# Substitutions in a nanobody against an MPN domain-containing protein

A proline in a surface loop, its ring offering a small, rigid, nonpolar face, was the most distinctive residue of the site on the target, an MPN domain-containing protein from Sphingobium phenoxybenzoativorans. The binder was a nanobody (VHH). All structures and effects described here were computed, and none came from a measurement.

Target sequence: MRSDEALPTLAPAATDNEQALVIFIDEACSPVHLLPLRGHPGHVALPMRTIVEEALVRQCRFLLLYHGHGAGDPSPSPDDILTTRLLCRLLKPLHIRLADHVIYAGKRRFSFRQSGLL

Starting nanobody sequence: QVQLVESGGGLVQAGGSLRLSCAASGRFFSVYTVGWFRQAPGKEREFVAAIDMYDGTTYYADSVKGRFTISRDNAKNTVYLQMNSLKPEDTAVYYCAADIGVYDPDSAEEYRYWGQGTQVTVSS

The two are predicted to dock like this:
């Protein structure tokens, strides 16, 4: 599996398996809270207010974002890239880091951090 | 943090079966990836199988495909490795390992938490 920066060329097809998980991580790099998100076909919209509120309440230092593309290509969509950038901008003044955004499609995975998009 | 305890190892005749268990302590273990690795004396540690506890995705080394099955029970924070059609070359100490954020499940360096291991010996 290659971690390429190429964007998906397909129009967002409806996928029944678009789901996301935000993992809230403490200073010791242990998970302390989970926010499962049920996506809609074509993309996953992140509840930014909820994510920030939960991160502050739990005094987290890091977040990890898992995001499923079903059986398709794990490459990020343009919306995935823009949403990830927005989340990072919201977290930065709070001194919270997005450790990675990992997109999976079956056994294939794409890491934003390894690909240089973080 | 996370502690892992393997059990179920032992001595078995070739062609036989064993089931290994990896019991975990820790909060939110359902978001971990759990891998099984093995090491025979004088050999390098070898990937056997892994499971994503959240979505159930499984991974197997070619040498064990069709003979070994990895499964999970999230209610018990436990992973099982069912080993069938055992061969003498399966003789090793078997370790479970776990971490969050695992990108390559077959890479031992991606796992921070390791059990102490359980011996499996397959007689010819």
């Amino acid at each position: 599996m290659r971690s390429d920066e190429a964007l998906p060329t397909l129009a967002p097809a409806a996928t029944d398996n678009e789901q996301a998980l935000v993992i809230f991580i403490d200073e010791a790099c242990s998970p302390v809270h989970l926010l499962p998100l049920r996506g809609h076909p074509g993309h996953v919209a992140l509840p930014m207010r909820t994510i920030v509120e939960e991160a502050l309440v739990r005094q987290c230092r890091f977040l990890l974002l898992y995001h499923g593309h079903g059986a398709g290509d794990p490459s990020p969509s343009p919306d995935d890239i823009l949403t990830t950038r927005l989340l990072c901008r919201l977290l930065k003044p709070l001194h919270i880091r997005l450790a990675d955004h990992v997109i999976y499609a079956g056994k294939r995975r794409f890491s934003f951090r390894q690909s240089g998009l973080l | 943090q996370v502690q892992l305890v393997e059990s179920g190892g032992g001595l078995v005749q070739a062609g036989g079966s064993l089931r290994l268990s990896c019991a975990a302590s820790g909060r939110f273990f359902s978001v971990y990836t759990v891998g099984w690795f093995r090491q025979a004396p004088g050999k390098e540690r070898e990937f056997v199988a892994a499971i994503d506890m959240y979505d159930g995705t499984t991974y197997y080394a070619d040498s064990v495909k069709g003979r070994f099955t990895i499964s999970r029970d999230n209610a018990k924070n436990t992973v099982y490795l069912q080993m069938n059609s055992l061969k003498p070359e399966d003789t090793a100490v078997y370790y479970c390992a776990a971490d969050i954020g695992v990108y390559d499940p077959d890479s031992a360096e991606e796992y921070r938490y390791w059990g102490q291991g359980t011996q499996v010996t397959v007689s010819s």

Residues were numbered sequentially along each chain, with no antibody scheme applied. In the starting model that proline, target Pro31, lay against the binder's Phe28, Val31 and Tyr32 from CDR1 and Ile100 from CDR3. Target Arg109 formed a polar center, making a salt bridge with binder Asp52 and hydrogen bonds with binder Tyr59 and the backbone of binder Val102. Each design was made from the best one so far, the incumbent, and compared with it.

## D52S

The predicted effect of D52S, in CDR2, was negative. Binder Asp52 had paired with target Arg109, and the serine variant could not be placed reliably on the target. Serine is shorter and uncharged, so loss of the salt bridge was a plausible cause.

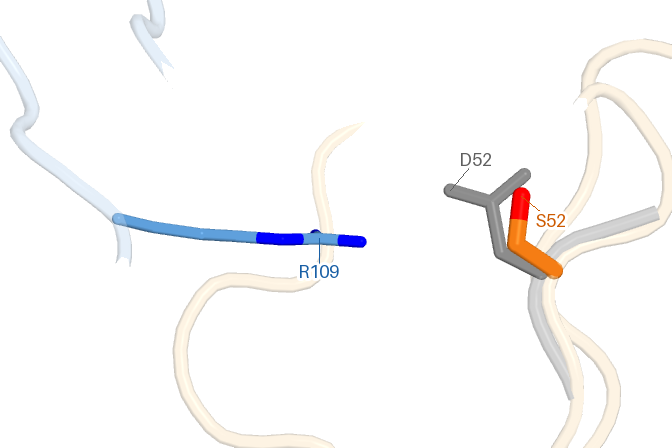
D52S laid onto the earlier pose, with the old side chain in gray, the new one in orange and target Arg109 in blue. In every panel, a dashed line is a polar contact in that particular model; the text follows the consensus of the predictions, so the two can differ.

## Y32D

With Y32D, in CDR1, predicted binding was weaker. The tyrosine had rested on target Pro31, whereas the aspartate variant gave no dependable pose. Aromatic rings pack well against proline, and a small charged group was probably a poor replacement.

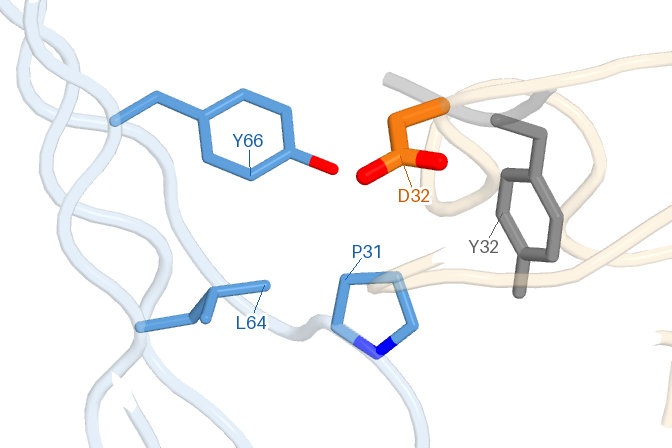
Y32D superimposed on the earlier pose, beside target Pro31, Leu64 and Tyr66.

## S30P

S30P had a negative predicted effect. Binder Ser30, in CDR1, had made no consistent contact with the target, yet proline left the pose uncertain. The contacts did not explain this, though proline's restricted backbone may have disturbed the loop.

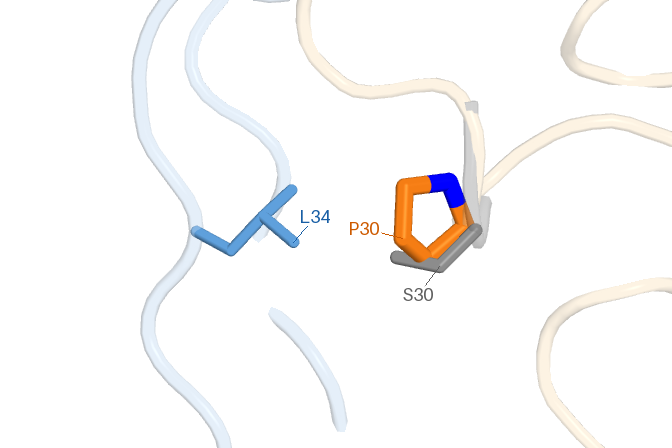
S30P laid onto the earlier pose, with target Leu34.

## D55S

Predicted binding became far stronger with D55S, and this design became the incumbent. In CDR2, Asp55 had only grazed target Tyr104, but serine packed against it. The pose shifted: binder Asp52 gave up its salt bridge to target Arg109 for packing and a hydrogen bond with target Tyr104, and binder Ile100 reached target Leu64. A small neutral residue is cheaper to bury than a carboxylate, which may have let the loop settle against the ring.

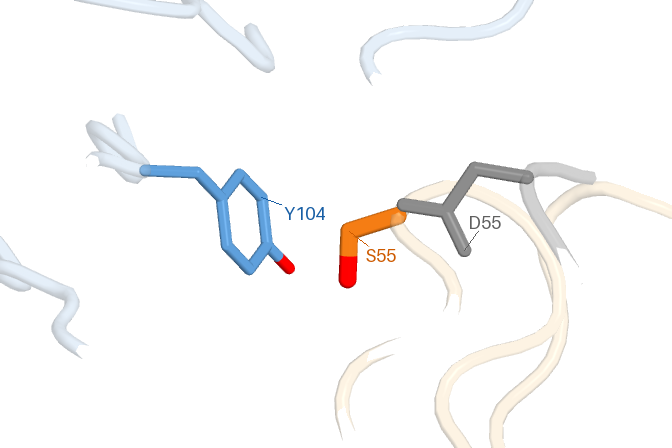
D55S beside target Tyr104.

## I100V

I100V, in CDR3, weakened predicted binding. Isoleucine had touched target Ile25, Pro31 and Leu64, of which valine kept only Pro31. Being a carbon smaller, it apparently could not span this hydrophobic patch, and a new contact between binder Tyr103 and target Asp100 did not compensate.

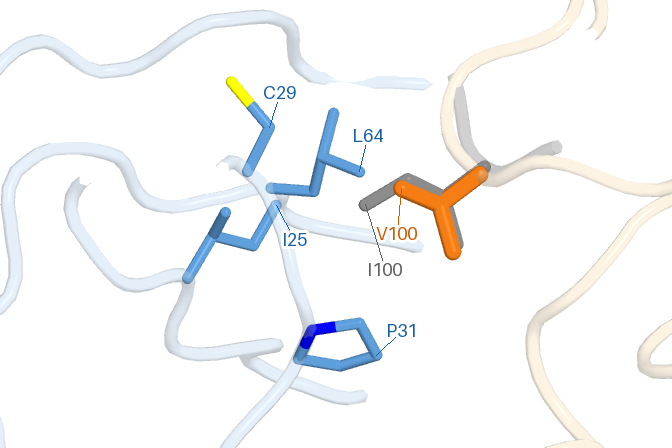
I100V among target Ile25, Cys29, Pro31 and Leu64.

## V31L

For V31L, in CDR1, the predicted effect was strongly negative. Valine had fitted against target Ile23, Pro31 and Leu34; leucine kept Ile23 and reached target Leu7 but left the others. Binder Tyr103 gained target Asp100, while binder Asp52, Ile100 and Tyr103 lost their packing on target Tyr104, Ile25 and Ser111, respectively. Such scattered losses suggested that the longer side chain spoiled the fit well beyond its own position.

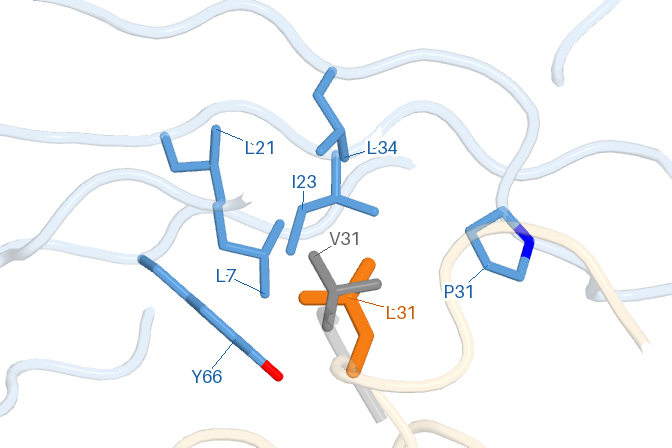
V31L with target Leu7, Ile23, Pro31, Leu34 and their neighbors.

## Y103L

The predicted effect of Y103L was positive, and it joined D55S in the incumbent. At this CDR3 position, leucine preserved the backbone hydrogen bond to target Arg109 and the packing on target Gln114, but dropped the contact with target Ser111. The aromatic ring seemed dispensable, although the contacts did not show why leucine did better.

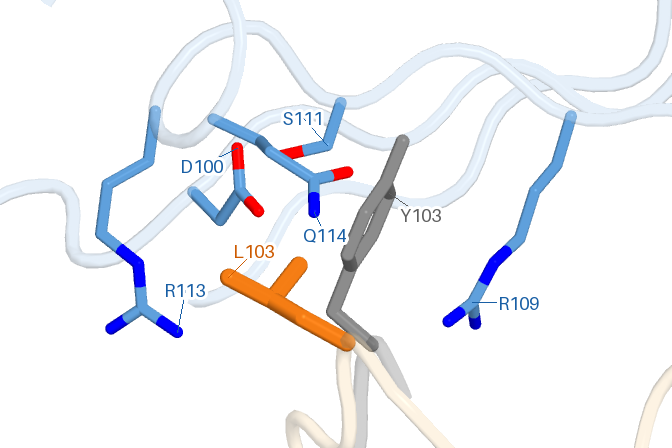
Y103L near target Arg109, Ser111 and Gln114.

## R112H

R112H gave weaker predicted binding. Binder Arg112, in CDR3, had hydrogen-bonded to the backbone of target Ala28 and Cys29 and lain against Cys29. Histidine held no lasting contact, and the pose moved. It probably lacked the reach that lets arginine donate hydrogen bonds to this loop.

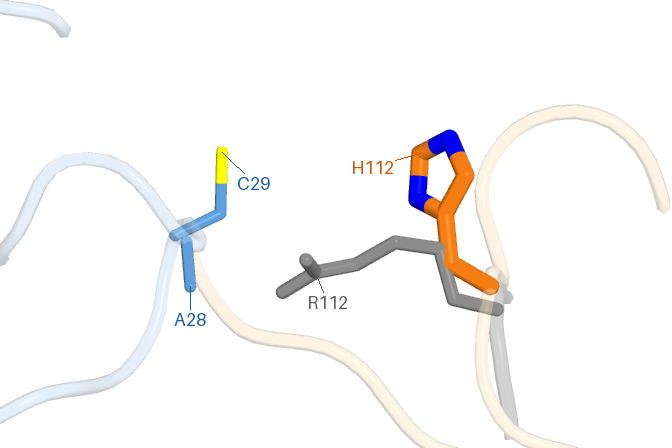
R112H beside target Ala28 and Cys29.

## G101Y

G101Y left predicted binding about the same and was not kept. In CDR3, glycine had scarcely met target Leu64 and Tyr66. In a shifted pose, tyrosine packed against target Leu64 and Asp100 and hydrogen-bonded to the latter. The added contacts brought no net gain, perhaps because accommodating the ring carried a cost of its own.

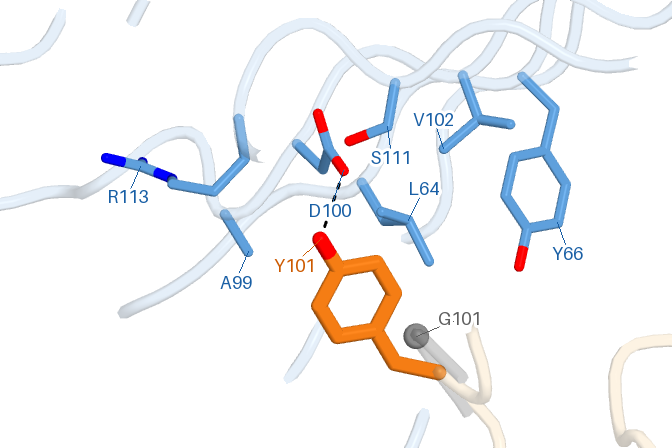
G101Y with target Leu64, Tyr66, Asp100 and nearby residues.

## Y54N

Predicted binding was weaker after Y54N, in CDR2. The tyrosine had packed against target Leu21 and Tyr66, whereas asparagine merely brushed target Pro8, Thr9, Leu10 and Leu21. The pose changed, and binder Asp52 lost its hydrogen bond to target Tyr104. A small amide seemed unable to cover this largely nonpolar surface as the ring had.

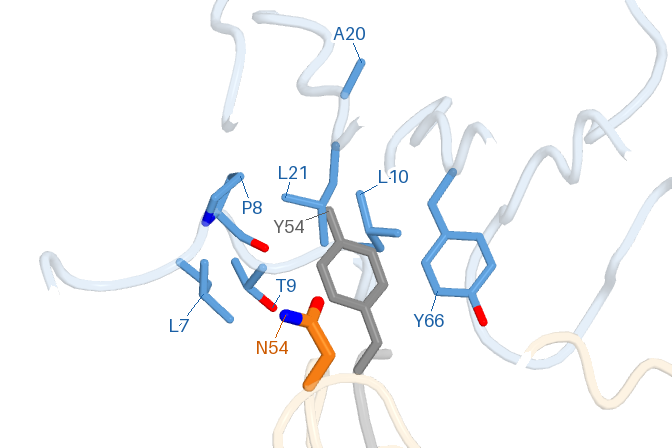
Y54N near target Pro8, Thr9, Leu10, Leu21 and Tyr66.

## Y59D

The predicted effect of Y59D was neutral, so the incumbent stood. Binder Tyr59, in CDR2, had hydrogen-bonded to target Arg109 at the start but by now only skimmed it. Aspartate formed no persistent contact despite its complementary charge, so little was apparently lost or gained.

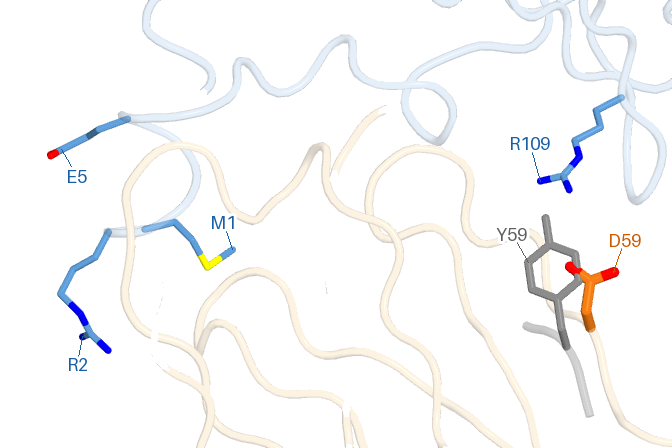
Y59D with target Met1, Arg2, Glu5 and Arg109.

## R112M

R112M made predicted binding far weaker. Arginine's hydrogen bonds to the backbone of target Ala28 and Cys29 disappeared, along with its packing on Cys29. Methionine is long and flexible, but its side chain cannot donate hydrogen bonds. Together with the histidine result, this suggested that the position needed both length and donor groups.

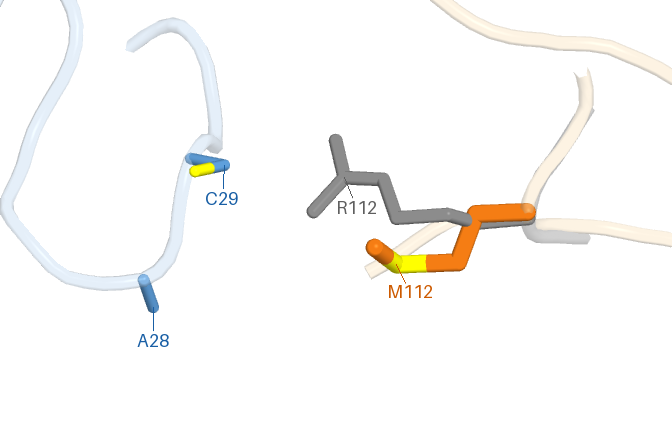
R112M beside target Ala28 and Cys29.

## F28S

A strongly negative predicted effect followed F28S, in CDR1. The phenyl ring had lain across target Pro31, Val32, His33 and Leu34, and with serine no trustworthy pose emerged. The ring probably served as an anchor, covering a stretch that a small polar side chain could not.

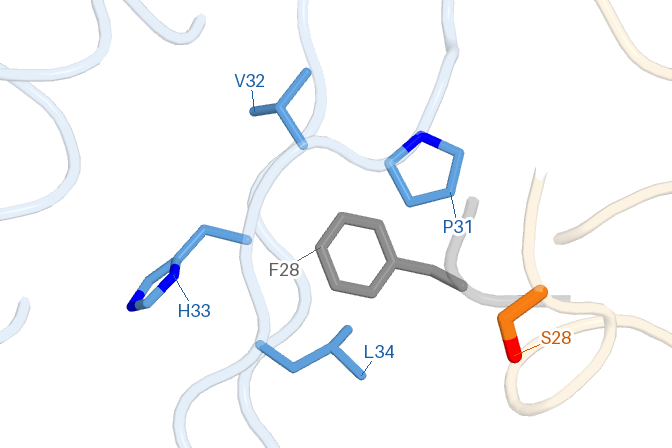
F28S superimposed on the earlier pose, with target Pro31, Val32, His33 and Leu34.

## Y59H

Predicted binding was essentially unchanged by Y59H, which was not carried forward. Tyrosine's faint touch on target Arg109 gave way to a histidine with no stable contact. As with aspartate, the result implied that this CDR2 position contributed little in the incumbent.

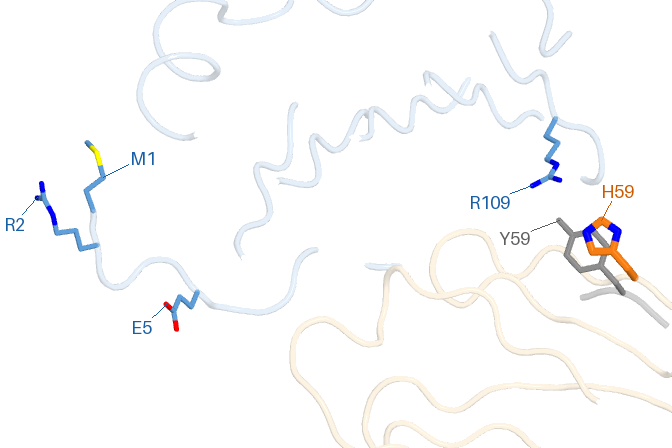
Y59H with target Met1, Arg2, Glu5 and Arg109.

## D106R

D106R was neutral in its predicted effect, and the incumbent remained. Neither aspartate nor arginine at this CDR3 position engaged the target consistently, although the pose shifted. Tolerance of a charge reversal fitted a side chain lying outside the interface.

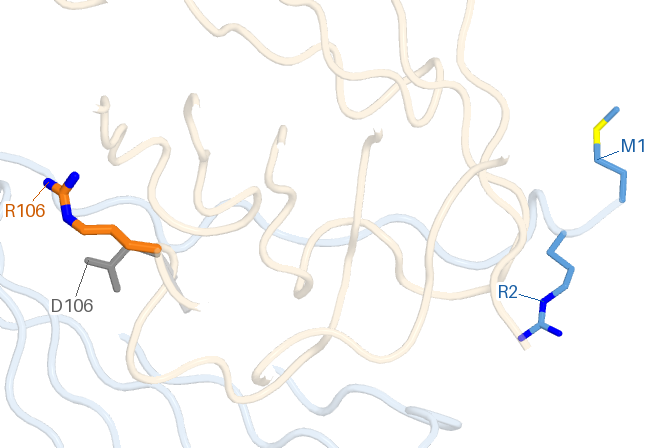
D106R with target Met1 and Arg2.

## D52P

With D52P, predicted binding was far weaker. Aspartate had packed against target Tyr104 and hydrogen-bonded to it, and proline did neither. As the pose moved, binder Tyr54 left target Leu21, binder Ser55 left target Tyr104, and binder Val102 lost its backbone hydrogen bond to target Arg109. Beyond removing a polar partner, proline may have distorted CDR2.

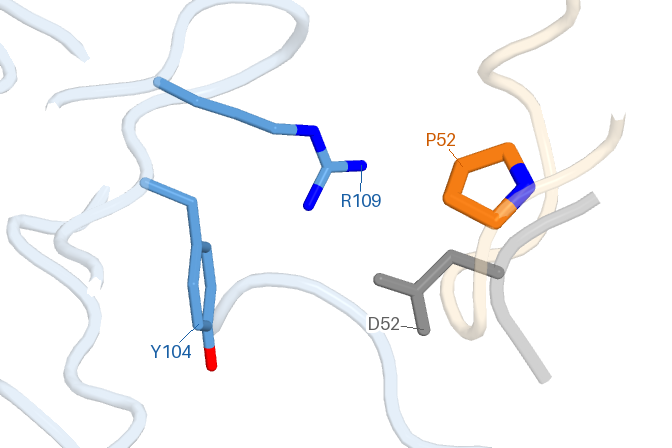
D52P near target Tyr104 and Arg109.

## V31K

The predicted effect of V31K was strongly negative. Valine had nestled among target Ile23, Pro31 and Leu34, while the lysine variant could not be positioned with confidence. A long, charged side chain was probably ill suited to this nonpolar patch, and the leucine result suggested that size and shape mattered even without charge.

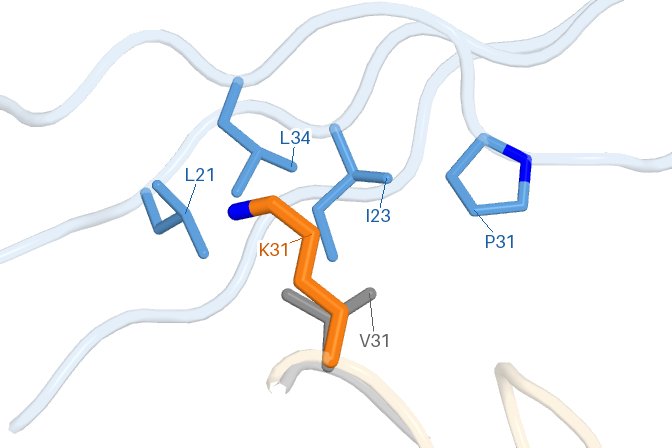
V31K laid onto the earlier pose, among target Leu21, Ile23, Pro31 and Leu34.

## M53F

M53F strengthened predicted binding and entered the incumbent. Methionine at this CDR2 position had no regular partner, but phenylalanine packed against target Leu21 and Tyr66, a surface suited to an aromatic ring. The pose shifted, bringing target Asp4 into a salt bridge with binder Arg27 and into contact with binder Phe28, while binder Gln1 gained a backbone hydrogen bond to target Ser30. Binder Tyr54 lost target Leu21, and binder Val102 lost its backbone hydrogen bond to target Arg109. The gain may have come from the ring's own packing, the wider rearrangement, or both.

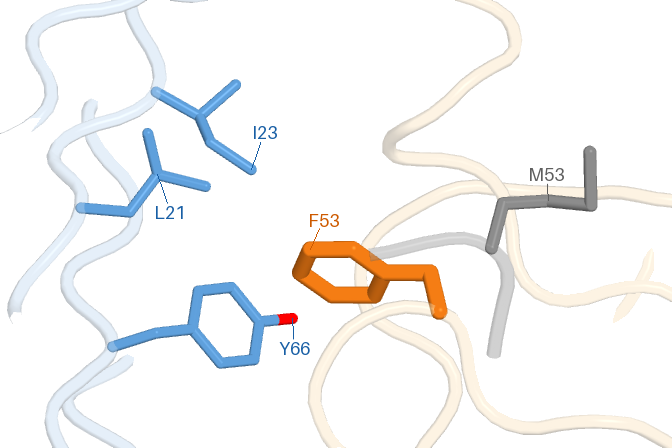
M53F with target Leu21, Ile23 and Tyr66.

## M53F/D55S/Y103L

The best design overall carried M53F/D55S/Y103L. Its predicted binding was far stronger than that of the starting nanobody, and its interface was modelled with confidence.

Final nanobody sequence: QVQLVESGGGLVQAGGSLRLSCAASGRFFSVYTVGWFRQAPGKEREFVAAIDFYSGTTYYADSVKGRFTISRDNAKNTVYLQMNSLKPEDTAVYYCAADIGVLDPDSAEEYRYWGQGTQVTVSS

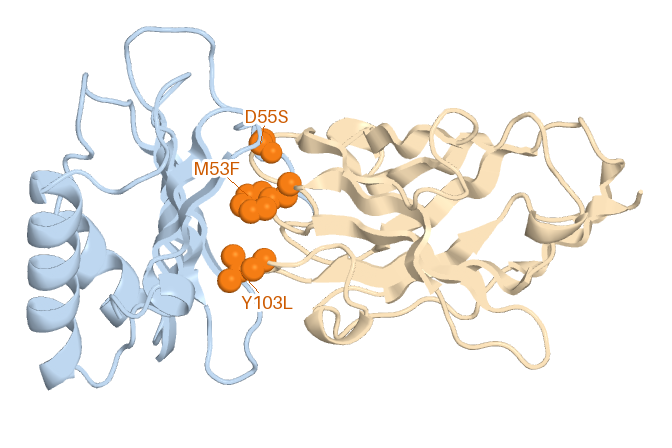
The whole final complex, with the target in pale blue, the binder in pale orange and the side chains of M53F/D55S/Y103L as orange spheres.

## What the predictions favored for this target

Around target Pro31, the predictions favored closely fitted hydrophobic side chains on the binder: aromatic rings at Phe28 and Tyr32, a compact Val31, and the full length of Ile100. Even the conservative changes V31L and I100V were unfavorable. Nearby, the backbone of target Ala28 and Cys29 was best served by a long hydrogen-bond donor, binder Arg112.

In CDR2, they favored rings at Phe53 and Tyr54. In the final model the first covered target Leu21 and Tyr66, while the second packed against target Pro12, Tyr66, His67 and Tyr104 and hydrogen-bonded to the backbone of target Gln19 and Gly68. Target Tyr104 was also matched by a hydrogen-bonding Asp52 and a small, neutral Ser55 on the binder. In CDR3, leucine was preferred to tyrosine at position 103, where it finally lay against target Ser111 and Gln114 and kept a backbone hydrogen bond to target Arg109.

The binder changes to avoid, by these predictions, were small polar residues in place of the interface rings, longer side chains at 31, a shorter one at 100, aspartate at 55, proline at 30 or 52, and loss of Asp52 or Arg112. The substitutions tried at binder positions 59, 101 and 106 made little difference to predicted binding, even where they added contacts.